# Editing a minibinder against muconolactone delta-isomerase

The target, muconolactone delta-isomerase from Actinomycetes: MRMVMTMQMETEAANRAIADGSLATVMDSMMERVNPEAVYYTTRDGMRTAYVFFELNEPAQMMDVAEPLFVGLKAKIDFAPAMTPDDVRQGMSRLSKR

The starting design, an 82-residue minibinder: SLKRMIELADGLLFLVFTGPLGDSEPTRADLLVAAAKSAIELARKKGLTAAEIERIKQRILDTVRKHGSPEEYAAVKAIADS

This is the structural model for those sequences.
Amino acid sequence: MRMVMTMQMETEAANRAIADGSLATVMDSMMERVNPEAVYYTTRDGMRTAYVFFELNEPAQMMDVAEPLFVGLKAKIDFAPAMTPDDVRQGMSRLSKR
Amino acid sequence: SLKRMIELADGLLFLVFTGPLGDSEPTRADLLVAAAKSAIELARKKGLTAAEIERIKQRILDTVRKHGSPEEYAAVKAIADS
């Protein structure tokens, strides 16, 4: 199932992780683990933010992805299903059959 | 892979350039140097070739030249050339 993970870091924590190299290491490890379809960087809520789109094969993988980010970066993590336009079209077709 | 390492380097630099503004230590120059050093070292640890690492260095320098100050560029170039 395609997921979007939102990762946000407090300003000081992000600065420390950049300065000591741990942000690069933790992000690389996450990317190897999930092999994301796409990663987007932005700012949101005044915090450095990443959106990571990836395939979730089983619910337990959420723990594998999130734990290093919690421990390593003290990140705020959120997961949600993500729909493509094709997924939306399929959903609309199901509603029409009701 | 080279593409993934370039994307990581771009992300790190973006996070430095767009981070909250302030005069406290570390400076933006310090963070740019640290980000560049981290990306280059990680590429070496992952076994990228010398040519691939050079491409990563040039991508970093191009980004800092375009968006940073001349002083920041010089600091990053010193790390990339070492």
């Amino acid at each position: 199932m395609r997921m979007v993970m939102t990762m946000q870091m407090e300003t000081e924590a992000a600065n420390r992780a950049i300065a000591d190299g741990s942000l690069a290491t933790v992000m690389d490890s996450m990317m190897e683990r999930v092999n994301p379809e796409a990663v987007y960087y932005t700012t949101r809520d005044g915090m450095r933010t990443a959106y990571v789109f990836f395939e979730l094969n089983e619910p337990a993988q959420m723990m594998d992805v999130a734990e290093p980010l919690f421990v390593g970066l003290k990140a705020k993590i959120d997961f949600a299903p993500a729909m493509t336009p094709d997924d939306v079209r399929q959903g609309m077709s199901r509603l029409s059959k009701r | 892979s080279l593409k993934r390492m370039i994307e990581l380097a771009d992300g790190l630099l973006f996070l430095v350039f767009t981070g909250p503004l302030g005069d406290s230590e570390p400076t933006r120059a310090d963070l740019l140097v640290a980000a560049a050093k981290s990306a280059i070292e990680l590429a070496r640890k992952k076994g990228l070739t010398a040519a691939e690492i050079e491409r990563i260095k040039q991508r970093i320098l191009d980004t800092v030249r375009k968006h940073g100050s001349p002083e920041e560029y010089a600091a990053v170039k010193a790390i990339a050339d070492s």

The site combined target helices, bearing Ile18, Ala19, Leu23, Ala24, Asp28, Met31 and Glu32, with strands bearing Tyr41, Thr42 and Arg48. The binder met it mainly through its first two helices. All structures and binding outcomes here came from computational prediction, and none from experiment.

Each mutant was built from, and compared with, the best design so far, called the incumbent. Edited residues are always the binder's, and the partners they touch are the target's.

## Glutamate at position 79

The first mutant had glutamate in place of Ile79, a helix 4 residue with no lasting target contact. Predicted affinity held about level, and the starting design remained the incumbent. Glutamate made no lasting contact either, which probably explained the indifference.

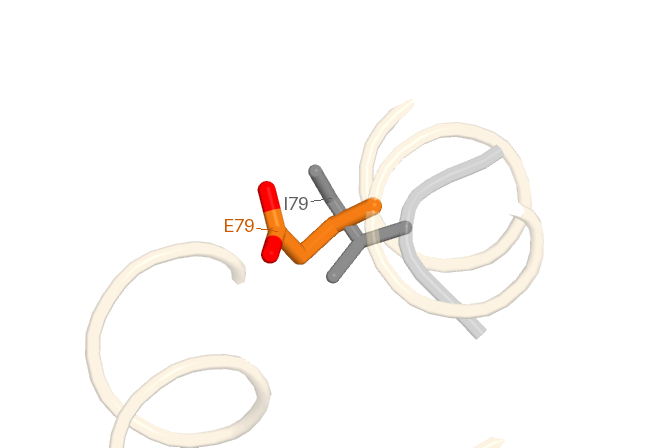
Glutamate in place of Ile79, with no target residue near enough to draw; close-ups show old side chains in gray, new ones in orange and target residues in blue. Here and below, any dashes link polar atoms that lie close in one sampled model; only those that persist from model to model count as bonds in the text.

## Tyrosine at position 8

Tyrosine went in place of Leu8, which grazed Ala24, Met27, Asp28 and Met31 from helix 1. The mutant was expected to be a weaker binder. The tyrosine lay against Ala24 and hydrogen-bonded to its backbone, but the binder's Leu12 lost its packing on Ala24, as did its Lys46 on Asp28. The larger ring may have displaced its neighbors.

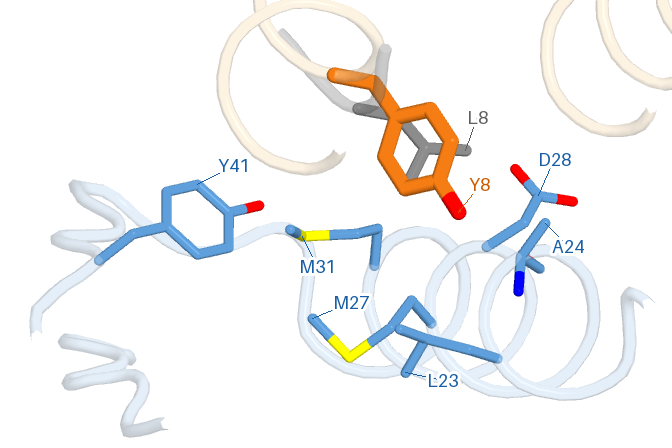
Tyrosine in place of Leu8, beside target Ala24, Met27, Asp28 and Met31.

## Gln15, Tyr19 and Val31

This mutant had glutamine in place of Leu15, tyrosine in place of Gly19 and valine in place of Leu31. Leu15, on helix 1, rested on Tyr41 and Arg48, with a backbone hydrogen bond to Arg48. Gly19, in a loop, brushed Arg48, and Leu31, on helix 2, covered Asn15, Ile18 and Ala19.

Predicted affinity fell sharply, and the binder could not be placed reliably. Weakening two leucine anchors was a plausible cause, though the edits could not be separated.

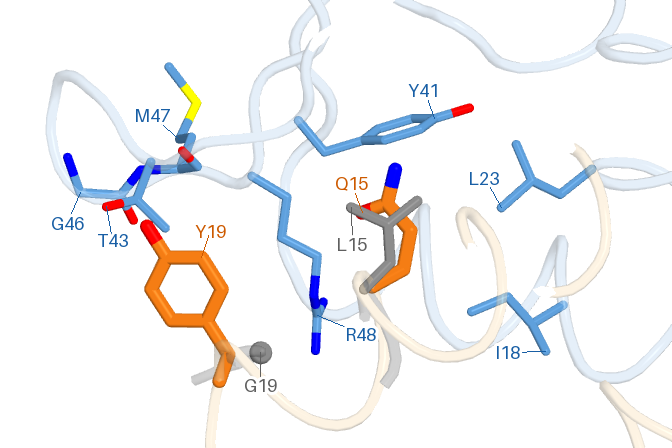
Glutamine in place of Leu15 and tyrosine in place of Gly19, near target Tyr41 and Arg48.

## Phenylalanine at position 15

Phenylalanine went in place of Leu15, the partner of Tyr41 and Arg48. Predicted affinity rose, and this mutant became the incumbent. The ring kept leucine's contacts, including the backbone hydrogen bond, and also reached Met9, Leu23 and Thr49. It apparently filled a largely nonpolar hollow between the target's strands and helix that leucine had only partly occupied.

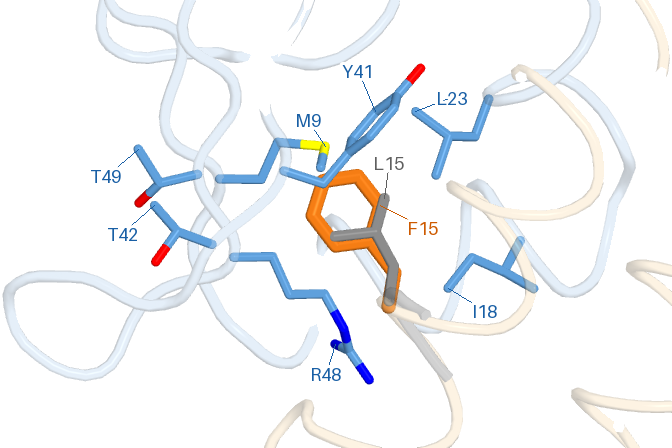
Phenylalanine in place of Leu15, among target Met9, Leu23, Tyr41, Arg48 and Thr49.

## Ser18, Gln21 and Lys25

Serine went in place of Thr18, glutamine in place of Leu21 and lysine in place of Glu25. Thr18, ending helix 1, grazed Thr43. In the following loop, Leu21 brushed Asn15 and Arg48, while Glu25 had no lasting partner.

The mutant was expected to be a stronger binder, and all three edits were carried forward. The contacts did not explain the gain: Ser18 only skimmed Thr43 and Arg48, Gln21 and Lys25 held nothing steadily, and the binder's Pro20 lost a backbone hydrogen bond to Arg48.

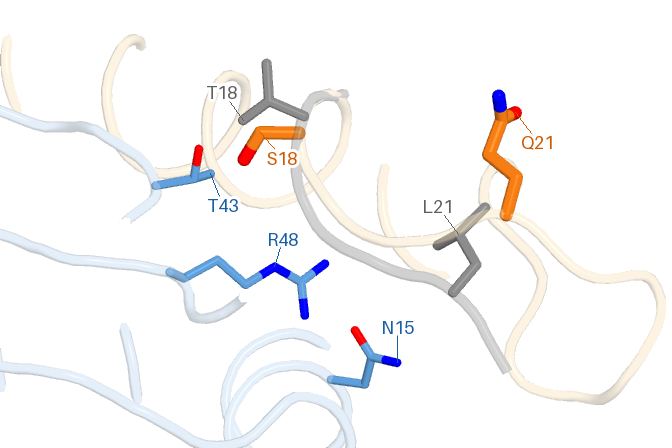
Serine in place of Thr18 and glutamine in place of Leu21, near target Asn15, Thr43 and Arg48.

## Tyr15, Ile42 and Asp46

Tyrosine went in place of the hollow-filling Phe15, isoleucine in place of Leu42 and aspartate in place of Lys46. On helix 2, Leu42 leaned on Ala24 and Asp28, and Lys46 formed salt bridges with Asp28 and Glu32.

A steep fall in predicted affinity followed. Ile42 kept leucine's partners, but Tyr15 lost Met9 and Thr49, and Asp46 set a negative charge beside Asp28. Repulsion and poorer packing could both have contributed, despite a new salt bridge from the binder's Arg4 to Asp28.

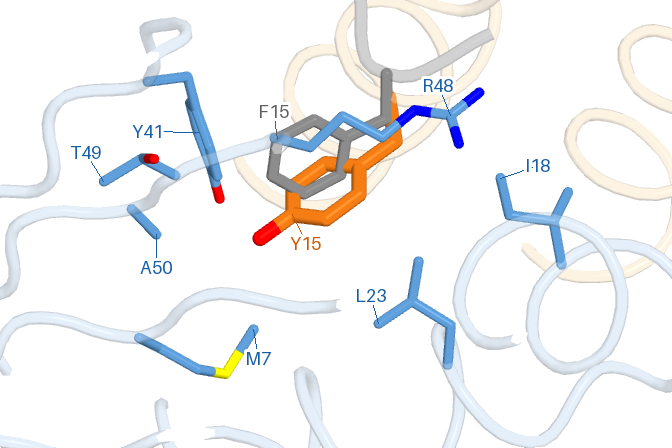
Tyrosine in place of Phe15, near target Leu23, Tyr41 and Arg48.

## His14, Glu19 and Val34

This mutant had histidine in place of Phe14, glutamate in place of Gly19 and valine in place of Ala34. Phe14, on helix 1, lay over Tyr41 and Thr42; Gly19 skimmed Arg48; Ala34, on helix 2, met Ala19.

It was expected to be a much weaker binder. His14 kept only Tyr41, Val34 still met Ala19, and Glu19 touched Thr11 and formed a salt bridge with Arg48. However, the binder's Pro20 left Thr11 and its Leu31 left Ala19. Enlarging small residues may have unsettled nearby packing.

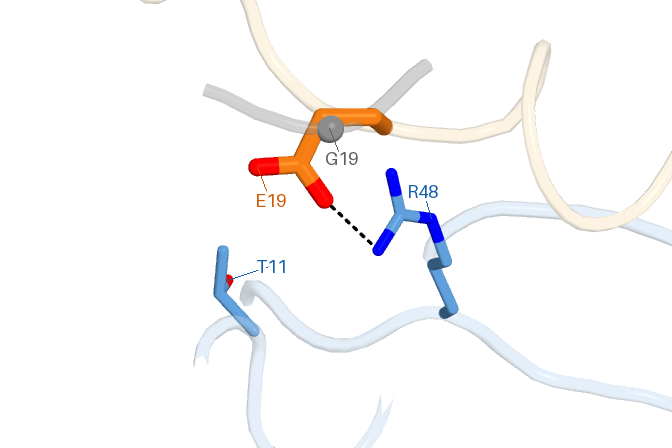
Glutamate in place of Gly19, beside target Thr11 and Arg48.

## Asn12, Leu15 and Arg46

Asparagine went in place of Leu12, which covered Leu23 and Ala24 from helix 1. With it came leucine in place of Phe15, in the hollow, and arginine in place of Lys46, opposite Asp28 and Glu32.

Predicted affinity fell a long way. Arg46 preserved the salt bridges, but Asn12 hardly reached its partners and Leu15 gave up Met9, Leu23 and Thr49. Lost nonpolar packing around the target's Leu23 seemed the likeliest cause.

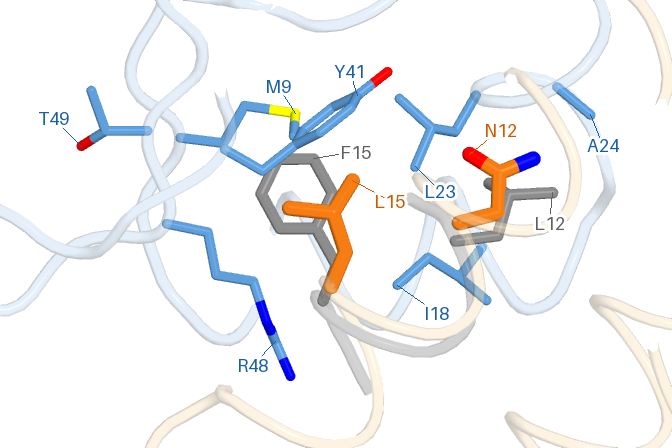
Leucine in place of Phe15 and asparagine in place of Leu12, near target Leu23, Ala24 and Tyr41.

## Glutamate at position 15

Glutamate went in place of Phe15, which spanned Met9, Leu23, Tyr41, Arg48 and Thr49. The result was expected to be a far weaker binder. Glutamate gained a salt bridge with Arg48 but lost Met9, Tyr41 and Thr49. Burying a carboxylate strips away its water, and the bridge probably could not repay that cost and the lost packing.

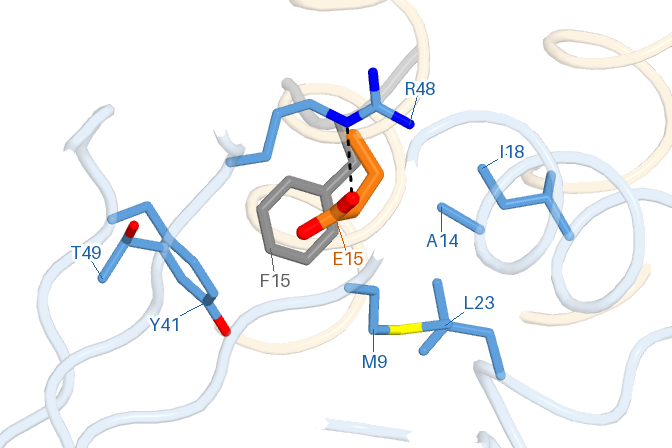
Glutamate in place of Phe15, near target Leu23, Tyr41 and Arg48.

## His8, Arg12 and Leu15

Histidine went in place of Leu8, arginine in place of Leu12 and leucine in place of Phe15. Leu8 now rested on Met31, Leu12 covered Leu23 and Ala24, and Phe15 filled the hollow. Predicted affinity fell heavily, with no trustworthy binding arrangement. Together, the edits probably left this face of helix 1 too polar.

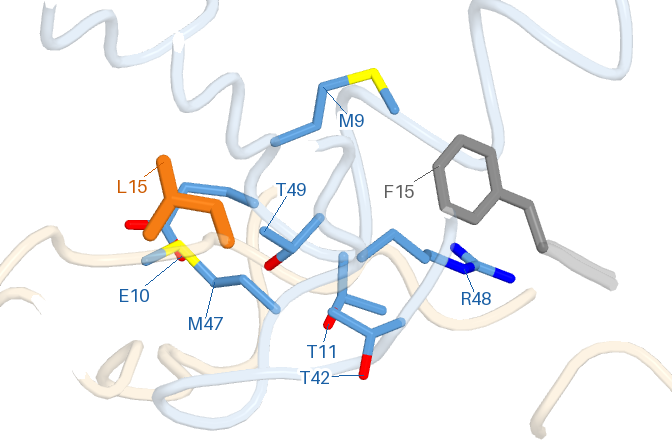
Leucine in place of Phe15, laid onto the earlier design's pose, near target Met9, Arg48 and Thr49.

## Serine at position 27

Serine went in place of Thr27, a loop residue without a lasting target partner. Predicted affinity scarcely moved, and the incumbent stayed. Serine also found no partner, so the missing methyl group presumably mattered little.

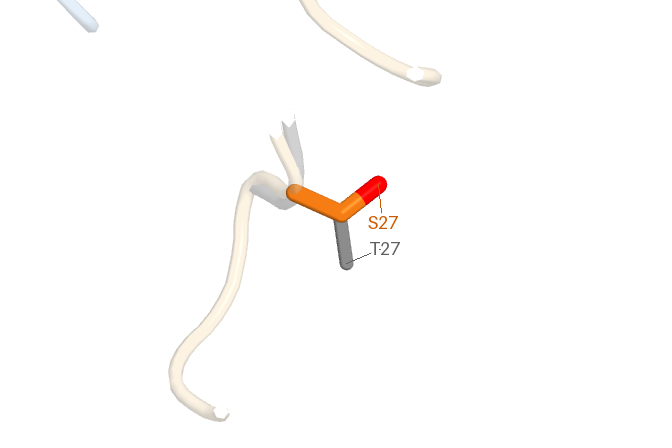
Serine in place of Thr27, with no target residue near enough to draw.

## Phe4, Phe12 and Gly15

This mutant had phenylalanine in place of both Arg4 and Leu12, and glycine in place of Phe15. Arg4, on helix 1, lay along Met31 and hydrogen-bonded to its backbone and to Asn35. Leu12 and Phe15 both touched Leu23.

It was expected to be a much weaker binder, and its position on the target was uncertain. Glycine cannot fill a hollow, nor can a phenyl ring supply arginine's hydrogen bonds; either loss could have mattered.

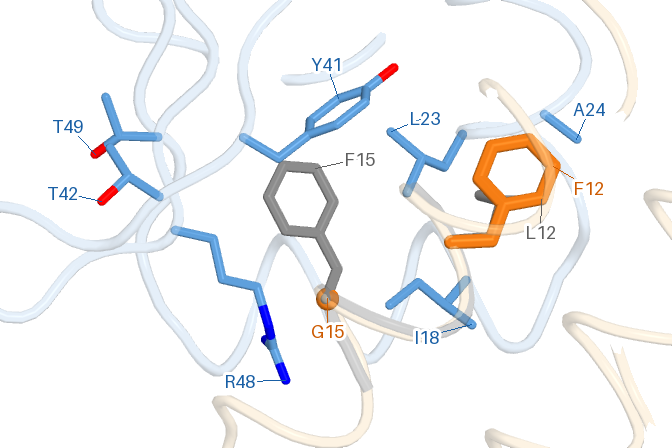
Glycine in place of Phe15 and phenylalanine in place of Leu12, near target Leu23, Ala24 and Tyr41.

## Arg7, Phe8 and Phe42

Arginine went in place of Glu7, which grazed Tyr41 from helix 1. Phenylalanine went in place of Leu8, on Met31, and of Leu42, on Ala24 and Asp28.

Predicted affinity fell markedly. Arg7 had no lasting partner, and both rings pressed on Ala24 and Asp28, with Phe42 also reaching Thr25. Their bulk may have shifted helix 1, whose Arg4, Phe14 and Phe15 lost packing on Met31, Thr42 and Thr49 respectively, although new contacts formed elsewhere.

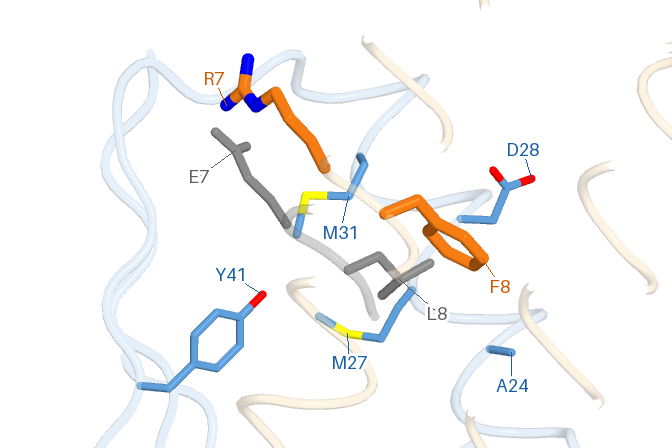
Phenylalanine in place of Leu8 and arginine in place of Glu7, near target Ala24, Asp28 and Tyr41.

## Glutamate at position 79, revisited

Glutamate in place of Ile79, still clear of the target, was tried on the newer incumbent. Again predicted affinity was essentially unchanged, and the edit was not kept. As before, glutamate made no steady contact.

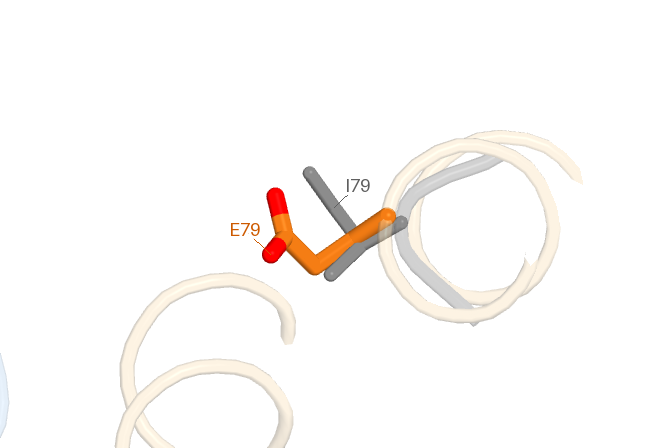
Glutamate in place of Ile79, with no target residue within drawing range.

## Histidine at position 14

Histidine alone went in place of Phe14, which covered Tyr41 and Thr42. The mutant was expected to bind about as well as the incumbent, which stayed. Histidine lost Thr42 but kept Tyr41, while contacts elsewhere came and went. A smaller ring apparently sufficed, suggesting that the earlier loss with His14 involved Glu19, Val34 or both.

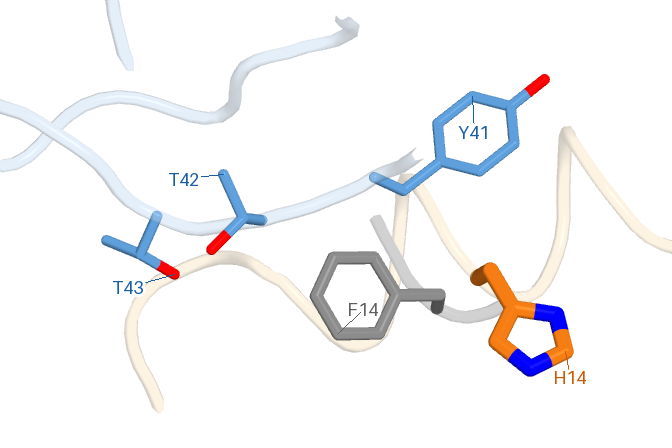
Histidine in place of Phe14, beside target Tyr41, Thr42 and Thr43.

## Val31, Ile34 and Met35

On helix 2, valine went in place of Leu31, isoleucine in place of Ala34 and methionine in place of Ala35. Leu31 covered Asn15, Ile18 and Ala19, Ala34 met Ala19, and Ala35 brushed Ile18.

The fall in predicted affinity was large. Val31 retained only Ile18, Ile34 still met Ala19, Met35 held nothing steadily, and the binder's Val16 lost Ile18. The reshaped surface probably fitted the target helix less closely.

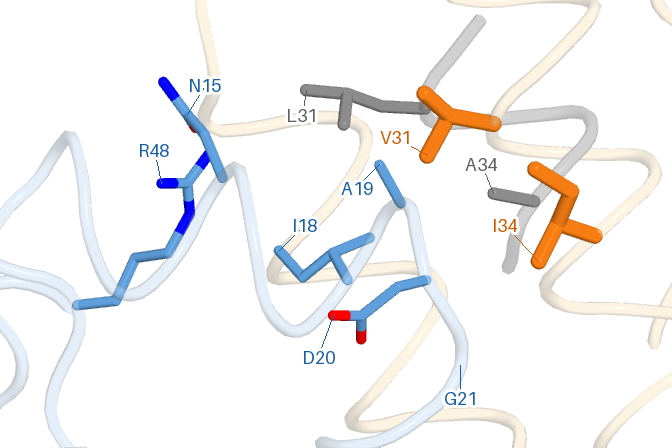
Valine in place of Leu31 and isoleucine in place of Ala34, near target Asn15, Ile18 and Ala19.

## Leucine at position 15

Leucine went in place of Phe15, in the hollow, with no other edit. This mutant was expected to be a weaker binder. Leucine kept Tyr41 and Arg48 but no longer reached Met9, Leu23 or Thr49, supporting the inference that the ring's extra reach mattered.

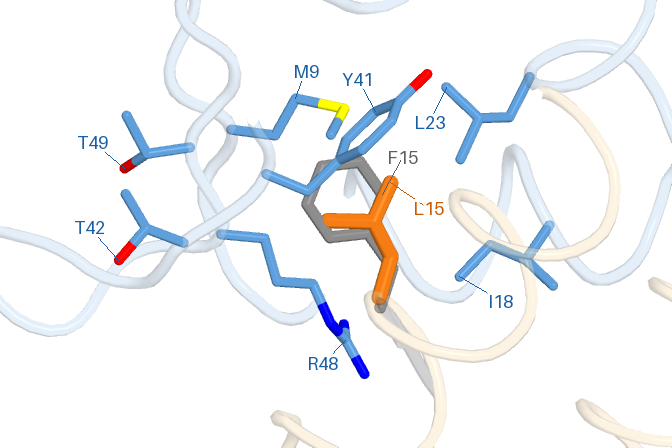
Leucine in place of Phe15, near target Met9, Leu23, Tyr41 and Arg48.

## Tryptophan at position 35

Tryptophan went in place of Ala35, which lightly touched Ile18. Predicted affinity fell steeply. The indole found no lasting target partner, while the binder's Phe15 lost Leu23 and its Arg4 stopped packing on Met31. The large ring may have disturbed how the binder's own helices sat together.

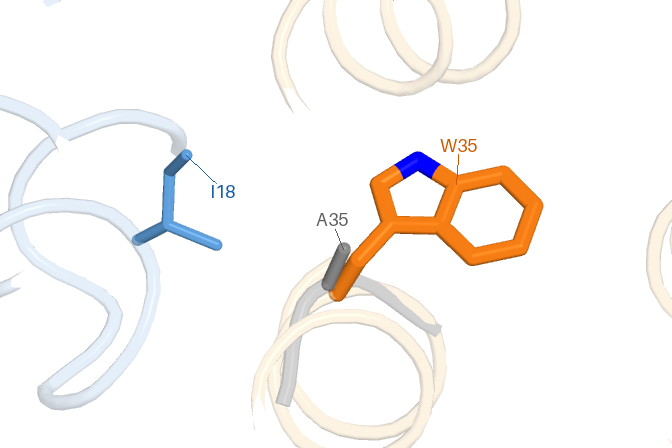
Tryptophan in place of Ala35, near target Ile18.

## The overall best design

The best design carried phenylalanine in place of Leu15, serine in place of Thr18, glutamine in place of Leu21 and lysine in place of Glu25. Its interface was modelled with confidence, and it was expected to be a much stronger binder than the start.

Its sequence: SLKRMIELADGLLFFVFSGPQGDSKPTRADLLVAAAKSAIELARKKGLTAAEIERIKQRILDTVRKHGSPEEYAAVKAIADS

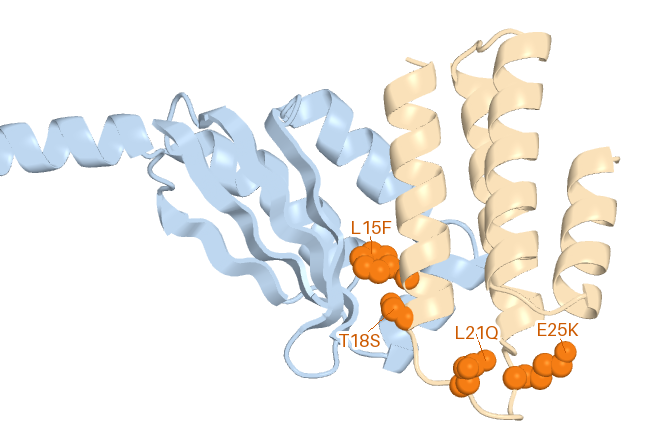
The final complex, with the target pale blue, the binder pale orange and the side chains that differ from the start as orange spheres.

## What this target wanted from a binder

The predictions most clearly favored phenylalanine at binder position 15, among the target's Met9, Leu23, Tyr41, Arg48 and Thr49. Leucine fared worse there, and glutamate far worse.

Around it, they favored keeping the binder's nonpolar Leu12 against Leu23 and Ala24, Leu31 against Ile18 and Ala19, and Leu42 against Ala24 and Asp28. They also favored the binder's Arg4 for hydrogen bonding and a positive residue at 46 facing Asp28 and Glu32. These positions changed only in combination, so each preference remained an inference, as did those for small Gly19 and Ala34. Binder position 14 accepted either ring, and Ser18, Gln21 and Lys25 helped as a set.

The predictions argued against bulky aromatics at binder positions 8 and 35 and, less certainly, an acid at 46. New hydrogen bonds and salt bridges did not rescue mutants that had lost nonpolar packing.